Side-chain substitutions in an antibody Fv against a DUF2188 protein

The target is a DUF2188 domain-containing protein from Pseudomonadaceae, and the sequence used may be just one domain of it. The site spans several strands and neighboring loops, mixing arginines with exposed nonpolar side chains.

Target sequence: MAELTVRVRCASGGLYVATIPGTKHRATSTQDSRAAARAVARKLYEGAESITATLFSHDGTDVELWHCQVEVE

Starting heavy-chain and light-chain variable domains: VH: QITLKESGPTLVKPTQTLTLTCTFSGFSADDELIGLSWIRQPPGKALEWLASISWKDQKYYNPSLKSRLTVTKDTSKNQVVLTMTNMDPVDTATYYCARADMDLIDYWGQGTLVTVSS VL: DIQMTQSPSSLSTSVGDRVTITCRASQDSKVGAAWYQQKPGKAPKLLIYDNNIRLSGVASRFSGSGSGTDFTFTISSLQPEDVATYFCQQYHNYPRTFGQGTKLEIK

Co-folded model of the target and the binder:
Amino acid sequence: MAELTVRVRCASGGLYVATIPGTKHRATSTQDSRAAARAVARKLYEGAESITATLFSHDGTDVELWHCQVEVE
Amino acid sequence: QITLKESGPTLVKPTQTLTLTCTFSGFSADDELIGLSWIRQPPGKALEWLASISWKDQKYYNPSLKSRLTVTKDTSKNQVVLTMTNMDPVDTATYYCARADMDLIDYWGQGTLVTVSS
Amino acid sequence: DIQMTQSPSSLSTSVGDRVTITCRASQDSKVGAAWYQQKPGKAPKLLIYDNNIRLSGVASRFSGSGSGTDFTFTISSLQPEDVATYFCQQYHNYPRTFGQGTKLEIK
């Protein structure tokens, strides 16, 4: 089981952008923040069998912190 | 991978204008919610933020220096340029370019020392 | 403007000791602080963001805590390679501001 923190913000136009700080990994979703967070976690762990993303915190702005738990074979 | 590198003169005379170029790779300056920042550090002293430019080309300046600063970007060249007018010996510092991702600085260039003396 | 006031300005201690550095914001920015390590002649390196989130690859002996205006950075057991200057930063309000730094040495 791997764990990571993902930062997510909704850009103008309803596009959710997720990033993993200190890496080049970025993902977007038009669906919601959770979808963007799961997508960027899958880019880091391409062999993932499941990814659970839970809203962890806000940093006092419109940036959300998501905790991702990743199961890999 | 992600890199940033500052270039420009290392010696400038008082009253001259400093122009520094940051050349970066591994990302685009138009990537959503990415910003580029200029930060300086006088020898042995604290970091001082100078200017930032956002992915939407919004510009932010340190208010104590804003009349002297201009920041621009050229996304096609992967470059951000800082111009600082009327240089003085107190402006001697290492100048850093940095990437901010959703406001958080996560990558720094190596810095370039700029000495201002007659 | 939000000023970041860091203490102590320098600290000399022994390998294996617990190190605590504090940073106070002059007003609540409603967001956390970042903590950077800077070795001589090098650019700062991000260790901790949003008070307590460790960047991937940062050793577990480094931690952060705090909220509101009071933030703490801790090294649980000092190692020789941790000799550096440490800075806090607020990064949600303009102008962006840094603490003045804490120079950490081993006696």

Residues are numbered sequentially along each chain, not by an antibody scheme. All structures and binding effects described here are computed, not measured.

With light-chain V31→K in place, the binder is predicted to far outperform the starting design. In CDR-L1, valine rests against target G60 and T61. Lysine keeps only T61 and lies near the like-charged target R9, while light-chain I53 gains contact with target L65. These changes do not readily explain so large a gain. The substitution is carried forward.

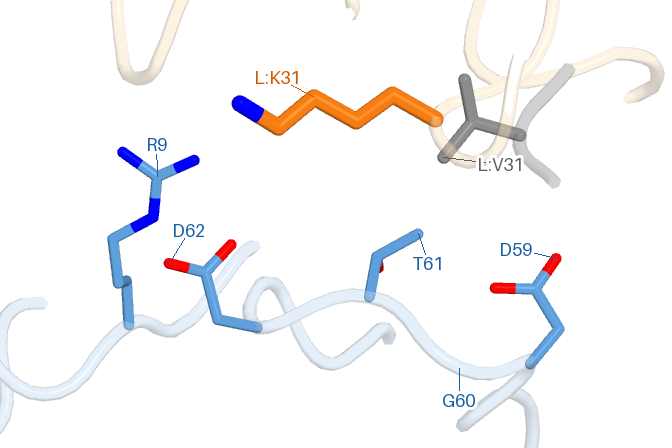
Light-chain V31→K, with the old side chain gray, the new one orange, and target R9, D59, G60, T61 and D62 blue. Only one of the repeated predictions is pictured each time, with dashes for its possible hydrogen bonds; the text counts only contacts that most of the models share.

The heavy-chain D103→G variant is predicted to bind far less tightly than the best design so far. This CDR-H3 aspartate forms a salt bridge with target R9, whereas glycine only grazes target R7. Losing the charge pair probably hurts, and glycine may also loosen the loop. Aspartate stays.

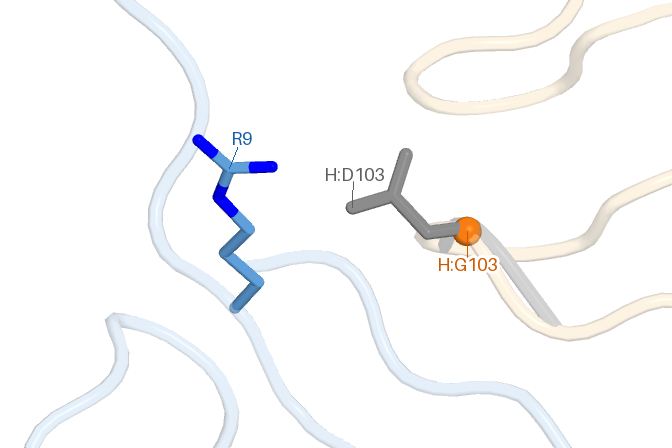
Heavy-chain D103→G beside target R9.

If heavy-chain M102→T is tested, it is expected to come out far behind. Methionine reaches from CDR-H3 across target R7, V8, R9, V17, T19 and V63. Threonine preserves the backbone hydrogen bond to R7 but lies against R9 alone, apparently too short to cover this largely nonpolar surface. Methionine is retained.

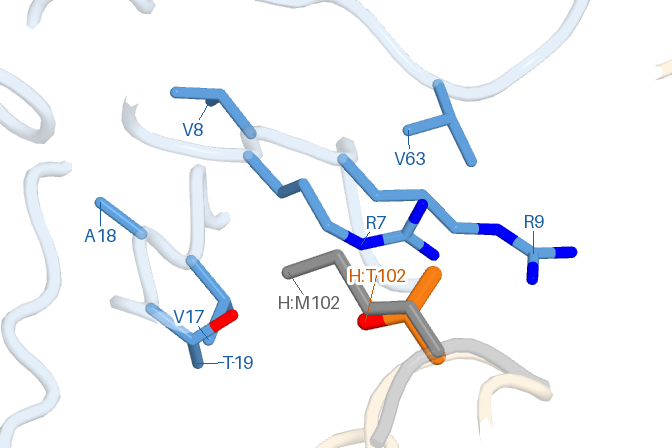
Heavy-chain M102→T among target R7, V8, R9, V17, T19 and V63.

Light-chain L55→E seems to hurt predicted binding severely. Leucine in CDR-L2 sits against target P21, and the glutamate variant cannot be placed reliably on the target. A charge beside the nonpolar proline ring is a plausible cause, though there are no dependable new contacts to check. Leucine stays.

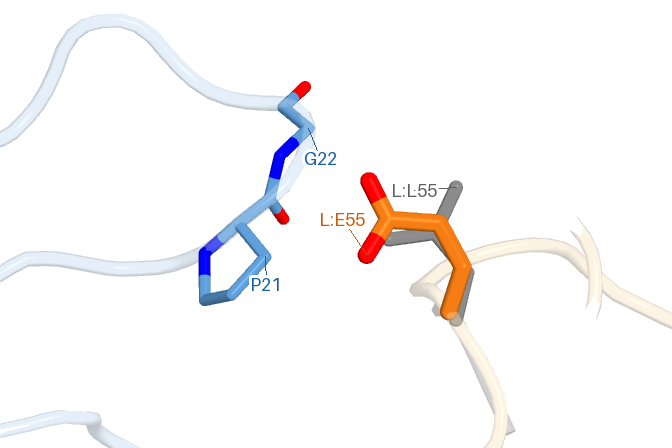
Light-chain L55→E, overlaid on the earlier design's pose, near target P21 and G22.

When light-chain I53→L is introduced, predicted binding holds steady. The CDR-L2 isoleucine touches target T5, F56 and L65, and leucine keeps only L65. Gains elsewhere, including a salt bridge from light-chain K31 to target D62, may offset the loss. The substitution is not kept.

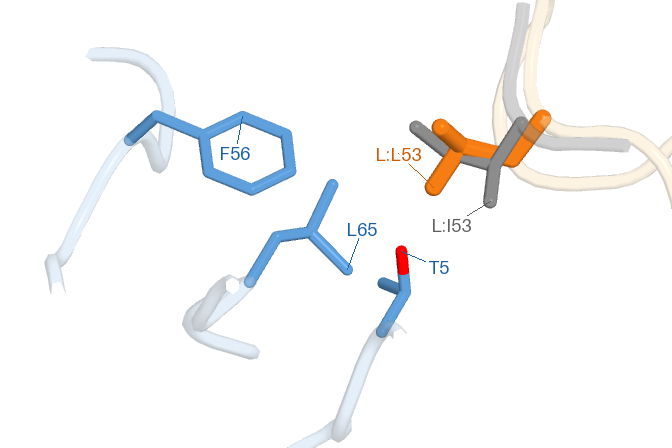
Light-chain I53→L with target T5, F56 and L65.

With heavy-chain E32→Y in place, the binder is predicted to match the best design so far. Both residues, in CDR-H1, touch target V17 and make a backbone hydrogen bond to target R26. Tyrosine also reaches target L15, but the extra contact brings no evident benefit, and glutamate remains.

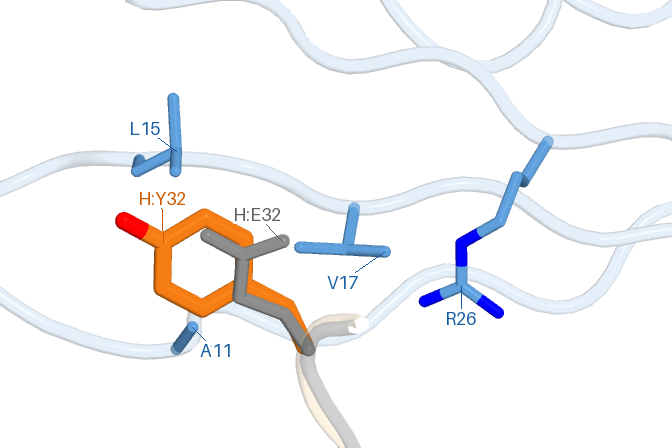
Heavy-chain E32→Y near target A11, L15, V17 and R26.

The heavy-chain D106→Y variant is computed to bind less tightly. Aspartate in CDR-H3 touches target G22 and hydrogen-bonds to its backbone, while tyrosine lies against P21 and G22 without that bond. Hydrogen bonds from heavy-chain R99 to target T23 and from heavy-chain D101 to target T19 also disappear, suggesting that the bulky ring disturbs its neighbors. Aspartate is kept.

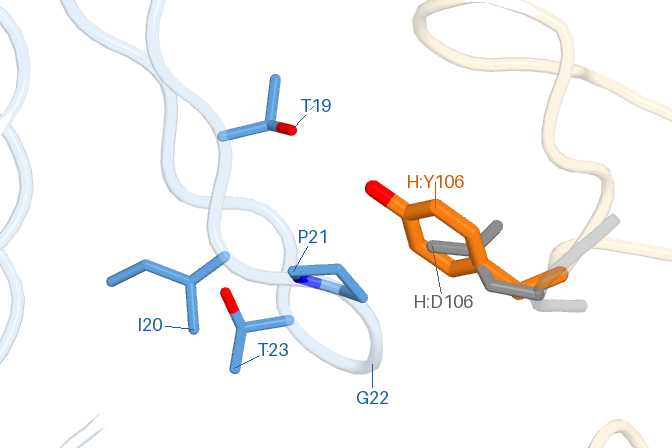
Heavy-chain D106→Y alongside target residues T19 through T23.

Light-chain D50→L is expected to come out far ahead of the best design so far. This CDR-L2 position gives up a salt bridge with target R7 and instead nestles against target D59 and L65, while light-chain K30 gains contact with target T61. A salt bridge need not repay the cost of stripping water from its charges, and with acidic D59 nearby, a nonpolar side chain probably suits the patch better. Leucine is carried forward.

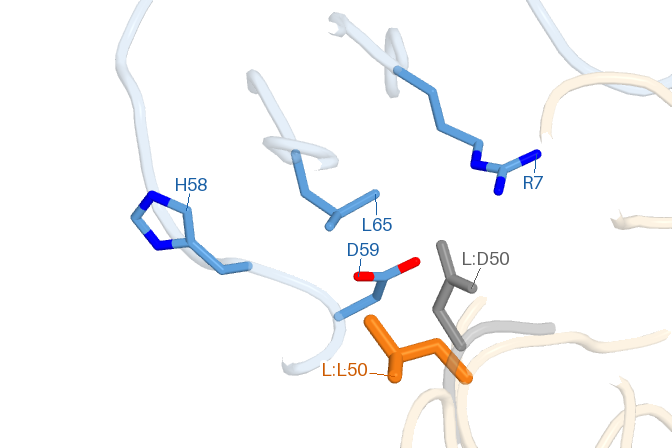
Light-chain D50→L with target R7, H58, D59 and L65.

Heavy-chain D101→W appears very damaging to predicted binding. The CDR-H3 aspartate makes a backbone hydrogen bond to target R7, and both touches and hydrogen-bonds to target T19. Tryptophan yields no trustworthy model of the complex, perhaps because its large ring cannot fit this small polar site. Aspartate stays.

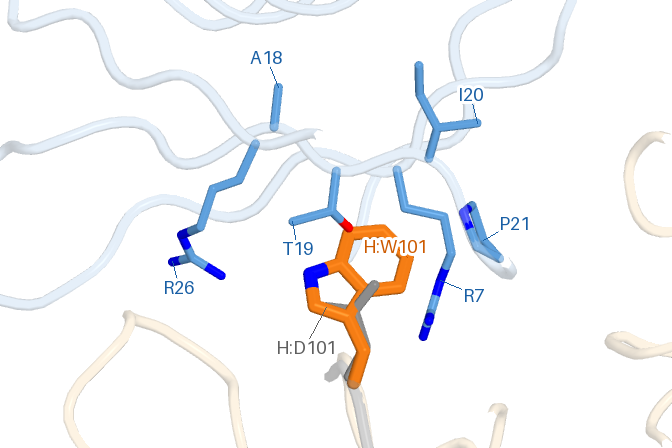
Heavy-chain D101→W, overlaid on the earlier design's pose, near target R7, T19, P21 and R26.

When heavy-chain E32→Q is introduced, computed binding is essentially unchanged. Glutamine loses glutamate's contact with target V17 but keeps the contact with A11 and the backbone hydrogen bond to R26. Together with the tyrosine variant, this suggests that the position does not need a negative charge. Glutamate is retained.

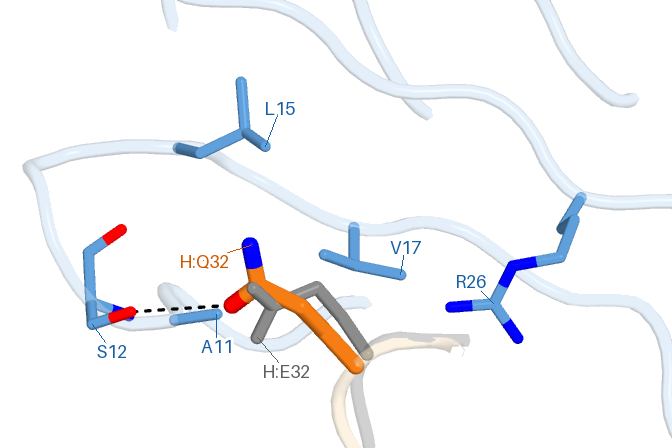
Heavy-chain E32→Q near target A11, S12, L15, V17 and R26.

With light-chain L55→V in place, predicted binding matches that of the best design so far. Valine, like leucine, meets target P21, so a smaller nonpolar group seems sufficient. Heavy-chain R99 and D106 lose their hydrogen bonds to the target backbone at no apparent net cost, a hint that the penalty for heavy-chain D106→Y involves more than those bonds. Leucine remains.

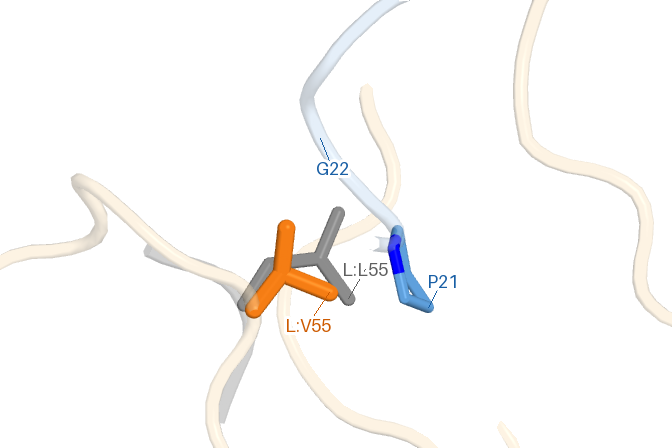
Light-chain L55→V beside target P21 and G22.

The light-chain L50→K variant is predicted to bind less tightly than the best design so far. Lysine still touches target D59, but forms no salt bridge with it and loses target L65. Nearby, light-chain Y91 gains a hydrogen bond to D59 while light-chain K31 loses its backbone bond to that residue. The missing nonpolar contact with L65, which aspartate also lacked just before its replacement, may explain the decline. Leucine stays.

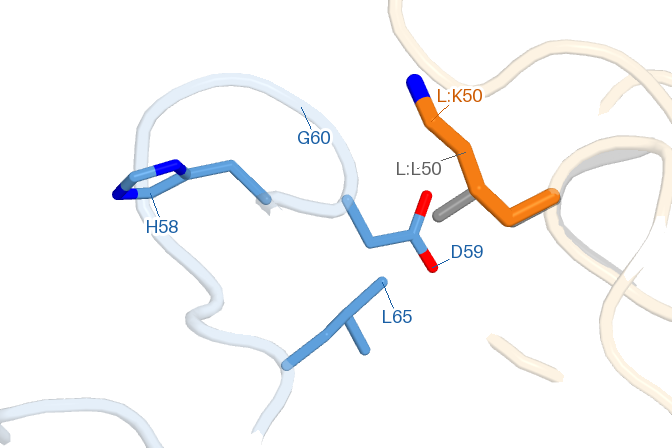
Light-chain L50→K with target H58, D59, G60 and L65.

If heavy-chain D106→W is tested, it is expected to fall far behind. Aspartate fits against the backbone of target G22, whereas the tryptophan variant has no reliably modelled binding arrangement. As with tyrosine, excess bulk beside the target loop is a likely cause. The substitution is dropped.

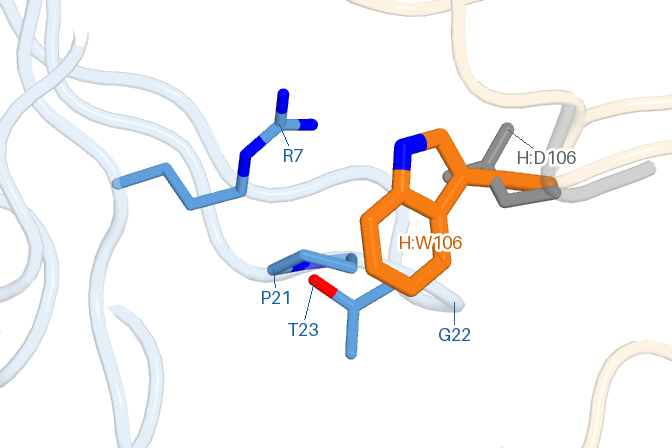
Heavy-chain D106→W, overlaid on the earlier design's pose, near target R7, P21, G22 and T23.

Light-chain L50→F seems not to matter for predicted binding. Phenylalanine covers target D59 and L65 as leucine does, supporting the inference that nonpolar character counts for more here than exact shape. Light-chain K31 gains a salt bridge with target D59 but also approaches the positive target R7. Leucine is kept.

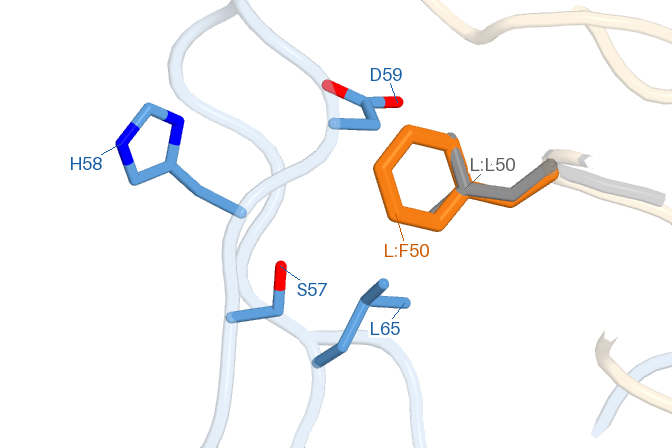
Light-chain L50→F with target S57, H58, D59 and L65.

When heavy-chain L33→F is introduced into the best design so far, predicted binding improves. Leucine in CDR-H1 contacts target R9 and V17, and phenylalanine keeps both while adding C10 and A11. The broader ring probably covers the strand surface more fully. The substitution is adopted.

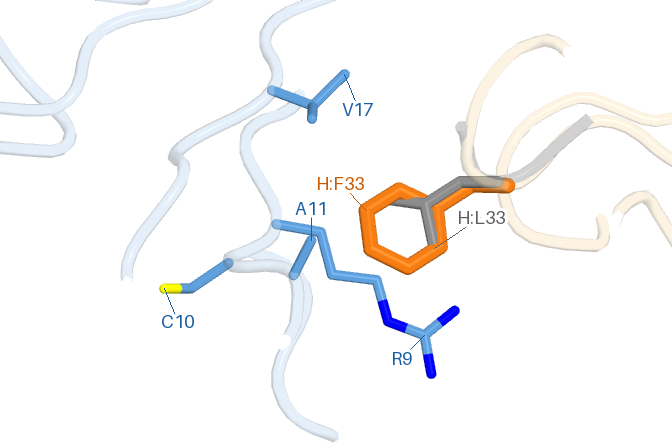
Heavy-chain L33→F against target R9, C10, A11 and V17.

The best design overall combines light-chain V31→K/D50→L with heavy-chain L33→F. It is predicted to bind far better than the start, and its interface is modelled with confidence.

Final sequence: VH: QITLKESGPTLVKPTQTLTLTCTFSGFSADDEFIGLSWIRQPPGKALEWLASISWKDQKYYNPSLKSRLTVTKDTSKNQVVLTMTNMDPVDTATYYCARADMDLIDYWGQGTLVTVSS VL: DIQMTQSPSSLSTSVGDRVTITCRASQDSKKGAAWYQQKPGKAPKLLIYLNNIRLSGVASRFSGSGSGTDFTFTISSLQPEDVATYFCQQYHNYPRTFGQGTKLEIK

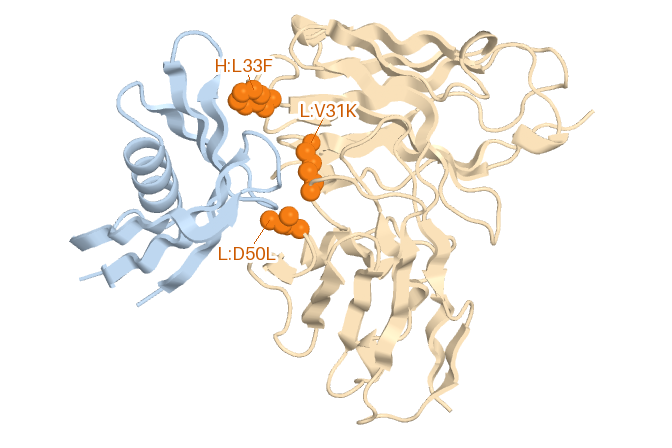
The whole final complex, with the target pale blue, the binder pale orange, and side chains that differ from the start as orange spheres.

The predictions favor a binder that covers the target's strands with sizable nonpolar side chains. These are methionine at heavy-chain 102 over target R7 to R9, V17 and V63, phenylalanine at heavy-chain 33 over target R9 to A11, and leucine or phenylalanine at light-chain 50 against target D59 and L65. Leucine or valine at light-chain 55 suits target P21. Lysine is favored over valine at light-chain 31, although the reason is uncertain.

They also favor keeping the aspartates at heavy-chain 101, 103 and 106. The first and last hydrogen-bond to target T19 and G22, while the salt bridge from 103 to target R9 appears in earlier models but not the final one. Heavy-chain 32 and light-chain 53 tolerate the substitutions tried. The changes to avoid are large aromatic rings at heavy-chain 101 or 106, shortened side chains at heavy-chain 102 or 103, a charge at light-chain 50, and glutamate at light-chain 55.